# Mutating a minibinder against an actinomycete glyoxalase

The target was a glyoxalase from Actinomycetes.

Target sequence: MQATKVFANLRVADIEAAKGFYAGYLGLSNEEFNLGWVARCSSPDAQASVQLVTRDLTAAEDSVISVCTDDIDGAYAEARELGYEIVHPLRAEAWGLRRFFVRAPDGNVINVVSHPH

Starting binder sequence: SNKKEKLNEMKDHISPAQGEMMMDFLKEYYGVEDLDELKDYSEEELDEIIDKFAEKYGEEGENIVQFLKYYKELYANQ

Co-folded model of the target and the binder:
Amino acid sequence: MQATKVFANLRVADIEAAKGFYAGYLGLSNEEFNLGWVARCSSPDAQASVQLVTRDLTAAEDSVISVCTDDIDGAYAEARELGYEIVHPLRAEAWGLRRFFVRAPDGNVINVVSHPH
Amino acid sequence: SNKKEKLNEMKDHISPAQGEMMMDFLKEYYGVEDLDELKDYSEEELDEIIDKFAEKYGEEGENIVQFLKYYKELYANQ
């Protein structure tokens, strides 16, 4: 597979409290979006970003990164062929993405997503 | 536009459990099986949906409430 974008998902207790370090000290001062439980902070030139995420009470496991790809069917087939653990199978979600969760051999959970153009 | 593209990226953060909660509610109370069907709803209808969802799920539904509020701003205020 080929990742086209990768976003770090950093678990924080309070997004507004965390912004002093990420948006202030690290200079990721451009808030691309904020939904209350997730905010994407990026540098002014858009070359660096993080996503600050609070605990989802309904989720069994948090993903450490989100990975975009243009060929999610190929990515899913390859993950299965290589024997990686599928935490959540590939499906088209009714809210408009196709995604699967895979566990890396190190135990980290990866959110692999595809969006319609 | 940037708003529609931004909304699509926000969907990445809806967990399977939260997405199921949202879609089960929409199907049961409004007969909606795909989120795109909400594009045809009025602001008043979307406000009613959001209020009923918040009443039913409380704190556990707050992430979906915030997502639906952004959805309303994107489509109801065109």

Nothing was measured: all structures and effects on binding described here are computed predictions.

## Helix 1 and the loop that follows it

In trial 1, introducing K6N+I14P+F67Y into the binder was predicted to impair binding relative to the reference, the best design so far and at this point the starting sequence. Binder K6 had hydrogen-bonded to the backbone of target E32, while binder I14 lay against target W95 and made a backbone hydrogen bond to target R99. Binder F67 had no consistent contact. Proline lacks a backbone NH and restricts loop shape, which may have mattered, but the variant could not be placed reliably on the target.

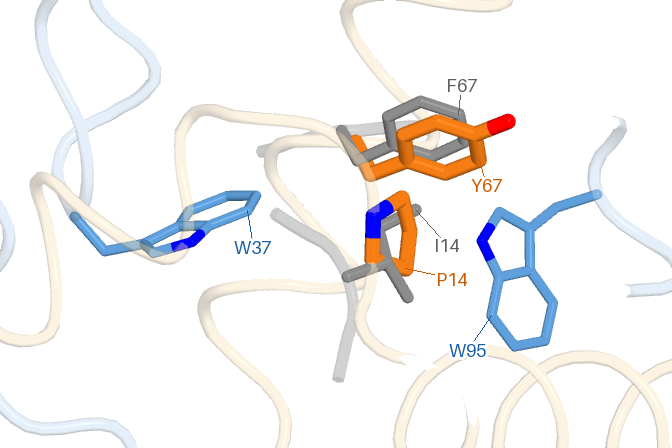
I14P and F67Y laid onto the earlier pose near target W37 and W95, with old side chains in gray, new ones in orange and target residues in blue. Dashes in these pictures mark polar contacts in a single prediction; the text counts only contacts that most of the models share.

In trial 2, K6N+M23I+E59D came out about level with the reference in predicted binding. Binder M23 had rested on target A94, and binder E59 had no regular partner. The variant's placement was uncertain, so the tie was weak evidence that these mutations were harmless, and the reference was kept.

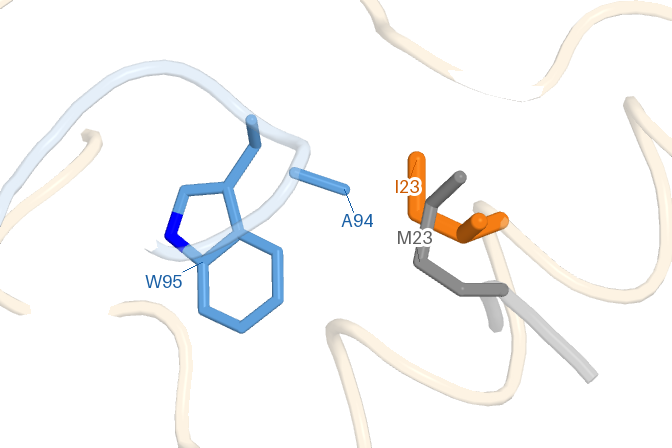
M23I with target A94 and W95.

Predicted affinity following E9K+D12W+M23D, in trial 3, turned out lower. Binder E9 had formed salt bridges with target K5 and R40, and binder D12 had hydrogen-bonded to target H115. The mutations reversed one charge, replaced another with a bulky ring and put an acid beside nonpolar target A94. Any of these could have hurt, and no dependable pose emerged to distinguish them.

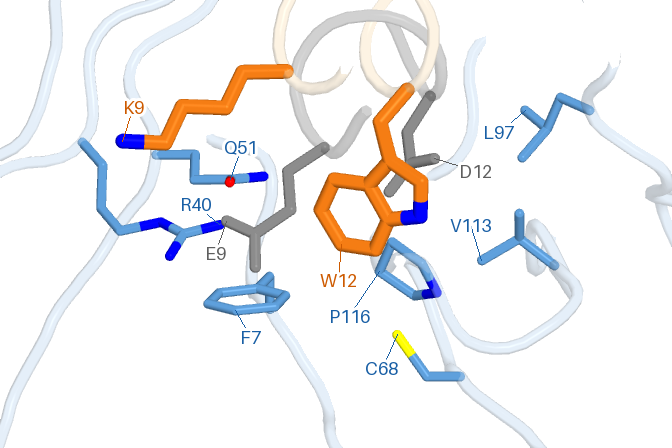
D12W and E9K with target F7, R40, Q51 and V113.

The H13Q variant of trial 4 showed better predicted binding. Binder H13 had contacted target F33, W37 and V38 and hydrogen-bonded to target Q51 and, through the backbone, W37. Glutamine stayed against W37 and V38 but hydrogen-bonded to target N9 instead. Binder I14 also gained contact with target W37, and binder E9 packed against target R40. A flexible amide probably fitted this partly polar site better than a rigid ring. H13Q was carried forward in the new reference.

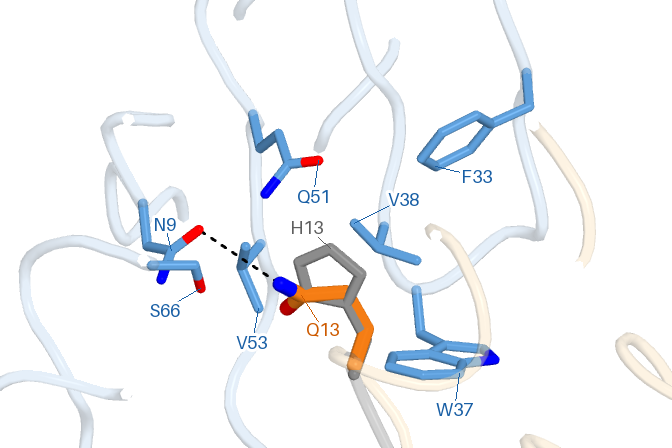
H13Q with target N9, W37, V38 and Q51.

Introduced alone in trial 5, E9K was predicted to weaken binding. Binder E9 had paired with target K5 and R40 while sitting close to the like-charged target E32. Lysine paired with E32 and touched target F33, but gave up the original salt bridges, and binder K6 lost its hydrogen bond to the E32 backbone. A positive charge seemed poorly suited to a site flanked by basic target residues.

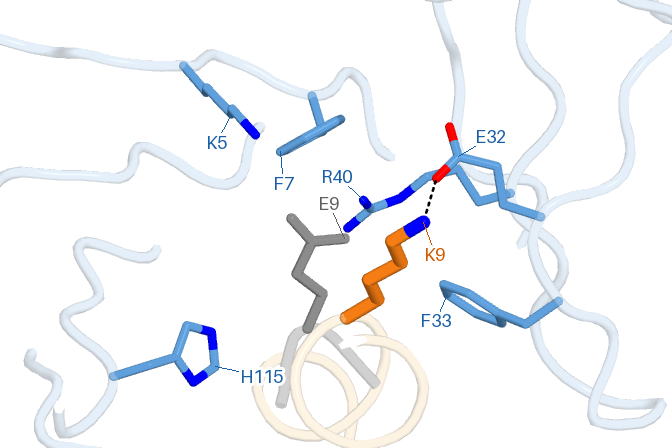
E9K with target K5, E32, F33 and R40.

In trial 6, M10Y+Q13W+Q18E was computed to fall far behind the reference. Binder M10 had nestled against target F33 and L35, Q13 had bonded to target N9, and Q18 had touched target T58. Large rings at positions 10 and 13 may have crowded the interface, although without a reliable pose this remained a guess.

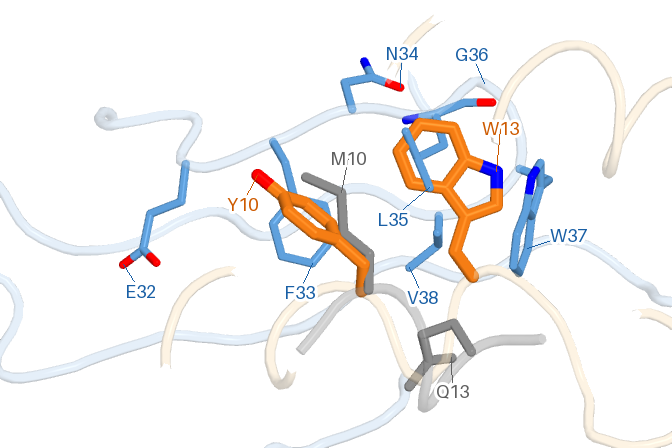
Q13W and M10Y laid onto the earlier pose near target F33, L35, W37 and V38.

## The target's 54–59 loop and its 32–37 segment

Modelled affinity following S15R, in trial 7, was lower. Binder S15 had hydrogen-bonded to target D56 and T58 and sat against target A59. Arginine formed salt bridges with target D56 and D62 and reached the backbone of target T54. However, the serine's hydrogen bonds were gone, and binder Q13 lost its bond to target N9. The long side chain apparently disturbed a close fit that the new salt bridges could not make up for.

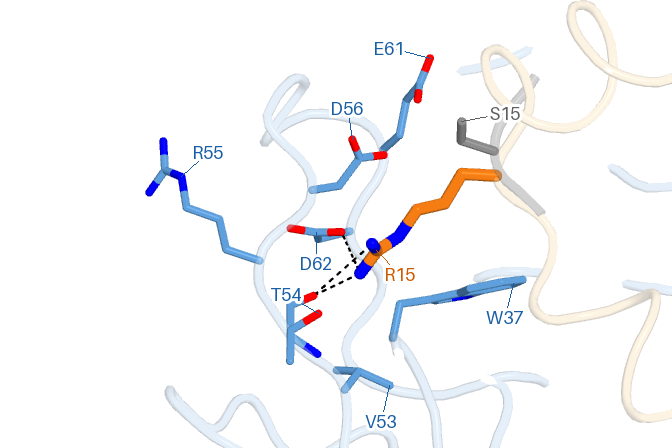
S15R with target T54, D56 and D62.

The Q18Y variant of trial 8 showed much poorer predicted binding. Binder Q18 had only leaned on target T58, yet tyrosine left the complex without a trustworthy pose. A rigid aromatic ring may fit badly beside this polar loop, but the old contact alone did not explain so large a drop.

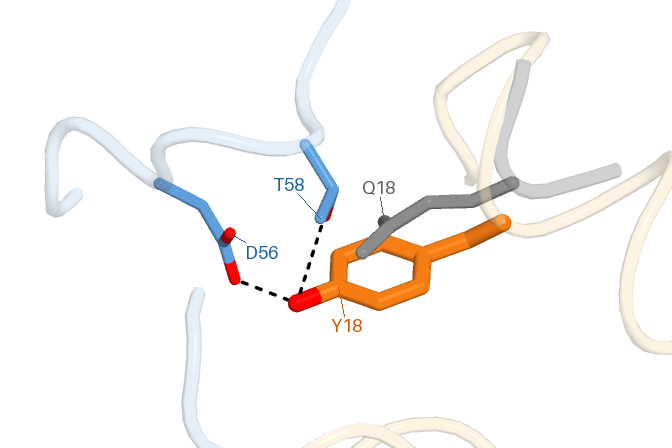
Q18Y with target D56 and T58.

In trial 9, introducing Y70F was predicted to impair binding. Both rings rested on target L35, so removing the hydroxyl changed little locally. Elsewhere, binder Q13 lost its bond to target N9, binder I14 left target W37, and binder E9 no longer packed against target R40. The contacts did not reveal how the effect spread.

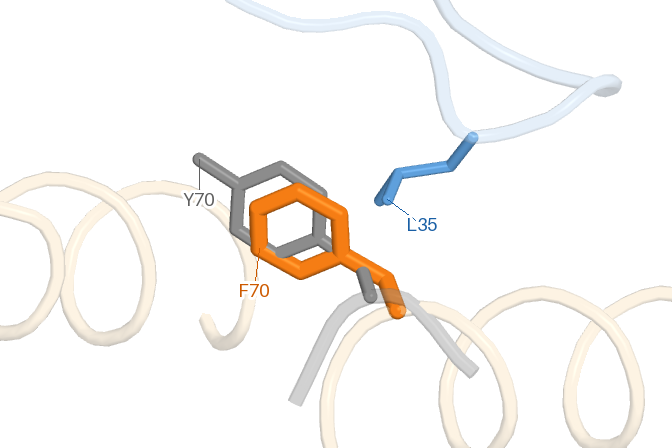
Y70F with target L35.

In trial 10, K6Y+E9V+N63R came out far ahead of the reference in predicted binding. Binder K6 had bonded to the backbone of target E32, whereas tyrosine bonded to its side chain and also lay against target F33. Valine at position 9 traded the salt bridges with target K5 and R40 for packing against target F33 and Q51, and removed the negative charge near E32.

In helix 5, arginine at position 63 kept the asparagine's contacts with target W37 and extended to the neighboring loop, touching target D56 and hydrogen-bonding to target T54 and the backbones of T54 and R55. Its length and multiple hydrogen-bond donors plausibly suited that gap. The gain could not be assigned to one mutation, and all three entered the new reference.

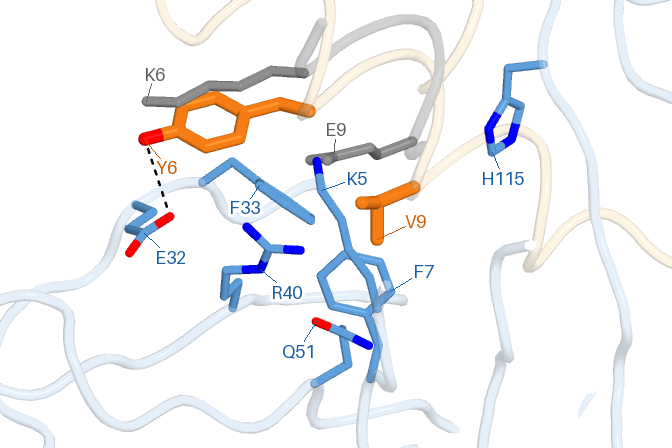
E9V and K6Y with target E32, F33, R40 and Q51.

## Around target W95

Predicted affinity following M10Y+K11L+I14Q, in trial 11, turned out much lower. Binder M10 had packed against target F33 and L35, while binder K11 and I14 both contacted target W95. The variant had no credible pose. Losing the lysine's hydrogen bonding, making position 14 polar or enlarging position 10 could each have contributed.

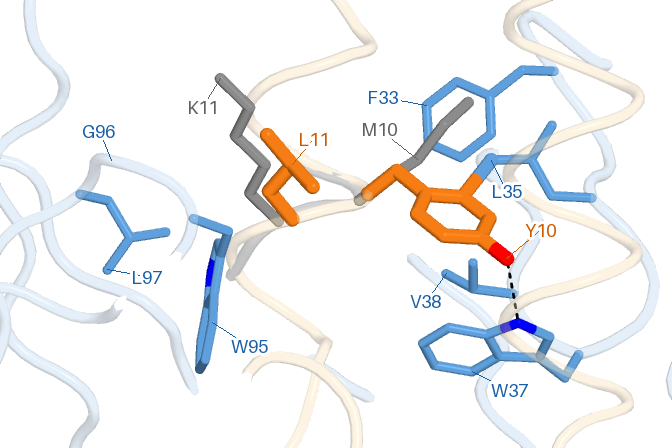
M10Y and K11L with target F33, L35, W95 and G96.

The K11L variant of trial 12 showed poorer predicted binding. Lysine had hydrogen-bonded to target W95 through both side chain and backbone, and had lain against W95 and G96. Leucine kept only the packing on W95. Binder I14 also lost contact with that tryptophan, and binder L35 lost its backbone bond to target A94. Lysine probably helped to hold this loop by combining a greasy stem with a polar tip.

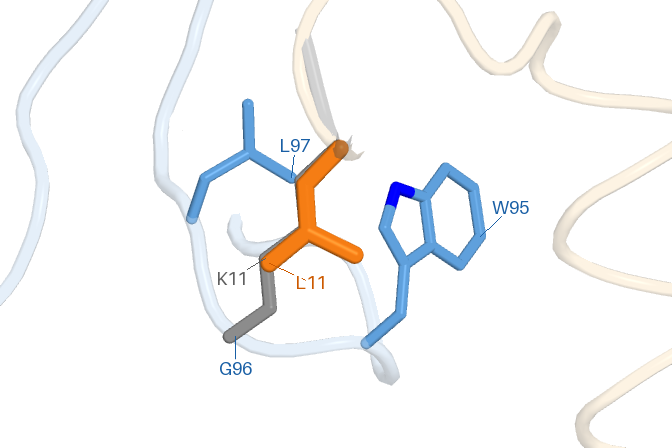
K11L with target W95, G96 and L97.

Introducing I14V+E33K+R63E in trial 13 was predicted to impair binding severely. Valine preserved the contacts of binder I14 with target W95 and R99, and binder position 33 only grazed target A94 with either charge. Glutamate at position 63 stayed on target W37 but lost the arginine's contacts with target T54, R55 and D56. Binder S15 also lost its bond to D56. R63E was therefore the likeliest cause, though it was not tested alone.

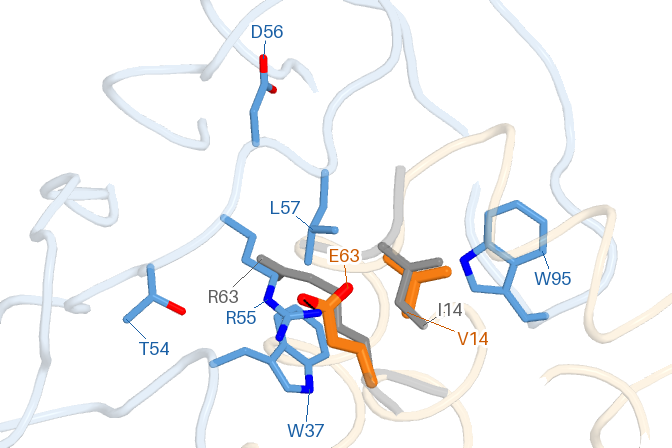
R63E and I14V with target W37, T54, R55, D56 and W95.

## Helix 1 against the target's strands and C-terminal end

In trial 14, D12W+A17S+R63K was computed to fall well behind the reference. Binder D12 had sat against target V113, bonding to target H115 and, through its backbone, to target R99 and N111. Binder A17 had only brushed target T58. Tryptophan may have been too large, and lysine may not have reproduced the hydrogen bonds of binder R63, but the pose was too uncertain to tell.

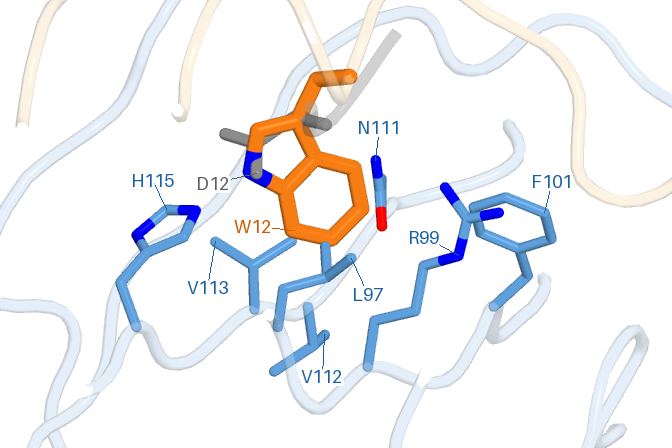
D12W laid onto the earlier pose near target R99, N111, V113 and H115.

Modelled affinity following D12W+I14V+E20Y, in trial 15, was again much lower. Tryptophan packed against target F7, S66, C68 and V113 but made none of the aspartate's hydrogen bonds. Valine retained the contacts of position 14, while tyrosine turned the salt bridge between binder E20 and target R91 into a hydrogen bond and packing. The binder shifted, and its Y6 lost hold of target E32. The tryptophan may have found room only by displacing helix 1.

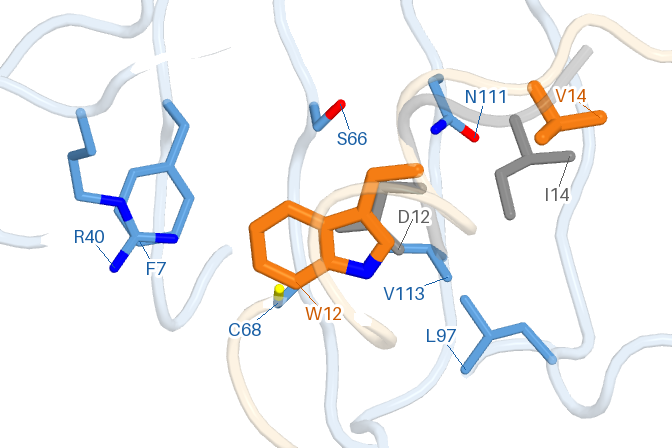
D12W and I14V with target F7, S66, C68 and V113.

The M10R+E20K+Q66L variant of trial 16 showed far poorer predicted binding, and its position on the target was unresolved. Binder M10 and Q66 had both touched target L35. Arginine brought a charge to that hydrophobic patch, and lysine replaced the acidic partner of target R91. Either seemed a plausible liability.

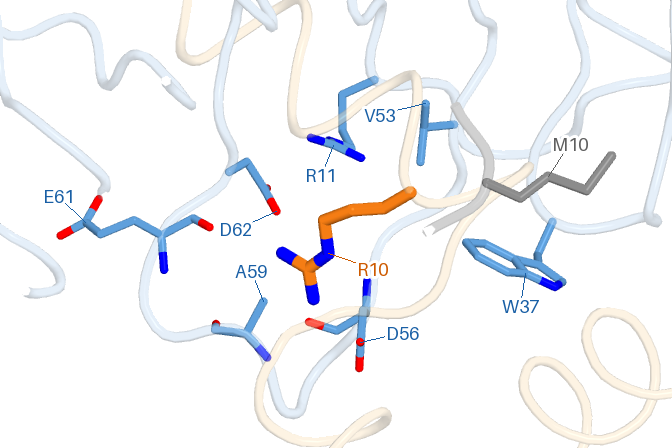
M10R laid onto the earlier pose near target W37, V53, D56 and D62.

In trial 17, introducing N8E alone was predicted to weaken binding greatly. Binder N8 had rested on target H115 and bonded to it through the backbone, whereas glutamate found no lasting partner. The pose shifted, separating binder V9 from target Q51 and breaking the backbone bonds of binder D12 to target N111 and binder L35 to target A94. The small, neutral asparagine apparently helped to seat the whole helix.

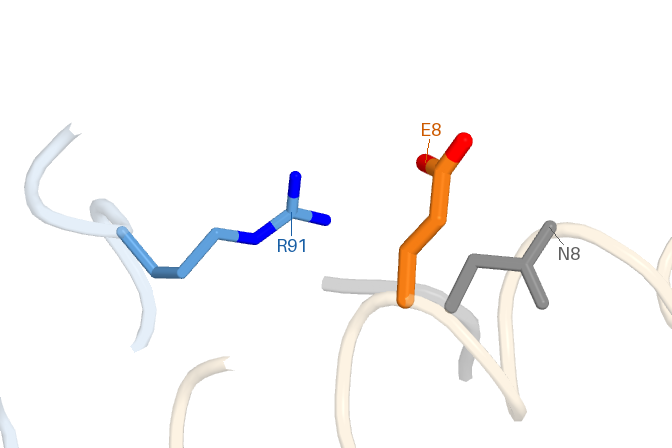
N8E, with the old binder laid onto the new pose and target R91 drawn.

In trial 18, K4R+N8H+Q13H came out far behind the reference in the prediction, with no convincing pose. Binder K4 had scarcely reached target H117, but binder N8 had held target H115 and binder Q13 had bonded to target N9. Changes at positions 8 and 13 had each mattered on their own, making them likelier causes than K4R.

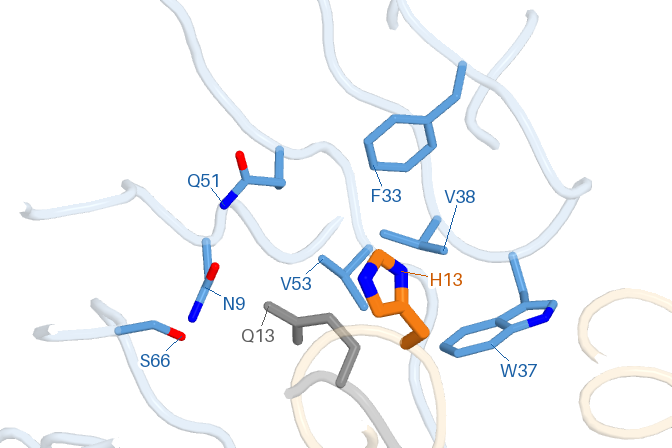
Q13H laid onto the earlier pose near target N9, W37, V38 and Q51.

Predicted affinity following V9D+M10I+Q18K, in trial 19, turned out higher. Aspartate at position 9 exchanged packing on target F33 and Q51 for contact with target F7 and a salt bridge with target R40. Isoleucine kept the methionine's contacts with target F33 and L35. Lysine at position 18 formed a salt bridge with target D56, which glutamine had only skimmed.

Binder D12 also gained a salt bridge with target R99 and side-chain hydrogen bonds to target S66 and N111. It lost its bond to target H115 and its backbone bond to N111, and binder Y6 lost its bond to target E32. Better charge pairing was a reasonable explanation for the gain, though no mutation was isolated. All three were kept.

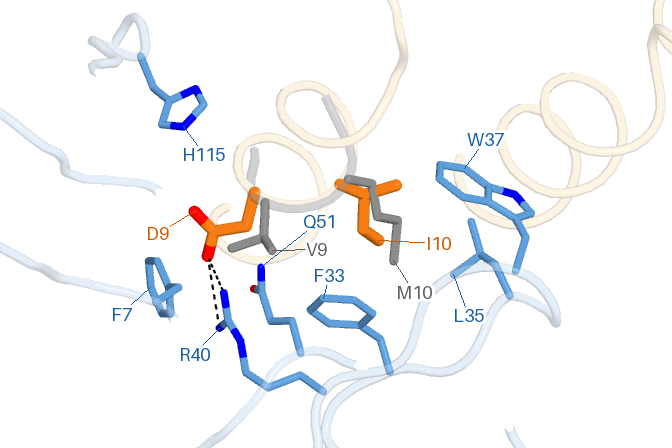
V9D and M10I with target F7, F33, L35 and R40.

## The interface as a whole

The trial 19 variant was the best design overall, carrying K6Y+E9D+M10I+H13Q+Q18K+N63R relative to the start. Its interface was modelled with confidence, and it was predicted to bind far better than the starting design.

Final binder sequence: SNKKEYLNDIKDQISPAKGEMMMDFLKEYYGVEDLDELKDYSEEELDEIIDKFAEKYGEEGERIVQFLKYYKELYANQ

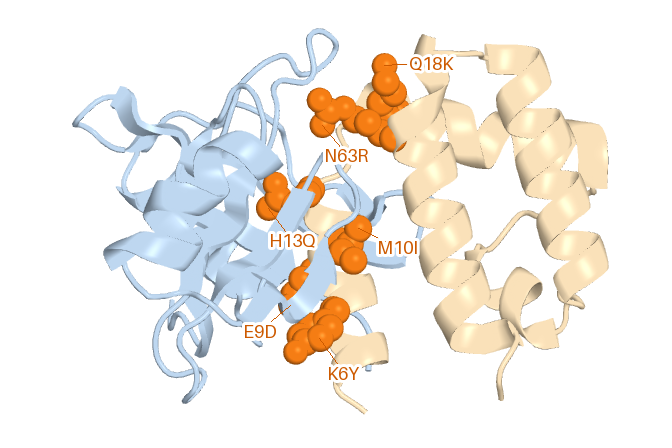
The final complex, with the target in pale blue, the binder in pale orange and side chains that differ from the start as orange spheres.

The predictions favored an interface carried by binder positions 6 and 8–15, supported by helices 2 and 5. Single mutations gave the clearest preferences: asparagine at 8 against target H115, lysine at 11 on target W95, glutamine at 13 reaching target N9, serine at 15 beside target D56 and T58, and tyrosine at 70 on target L35.

Combined mutations suggested, less firmly, an aromatic residue at 6 and an aliphatic one at 10 against target F33, and isoleucine at 14 between target W37 and W95. They also favored acids at 12 and 20 facing target R99 and R91, and long basic side chains toward target D56, with lysine at 18 and arginine at 63. Position 9 accepted valine or aspartate, with aspartate pairing with target R40 in the best design.

The predictions argued against lysine at 9, glutamate at 8, arginine at 15 and tyrosine at 18. Large rings at 10, 12 or 13 and an acid at 63 appeared only in combinations that lost ground. A new salt bridge or extra packing was generally not enough when the surrounding hydrogen bonds gave way.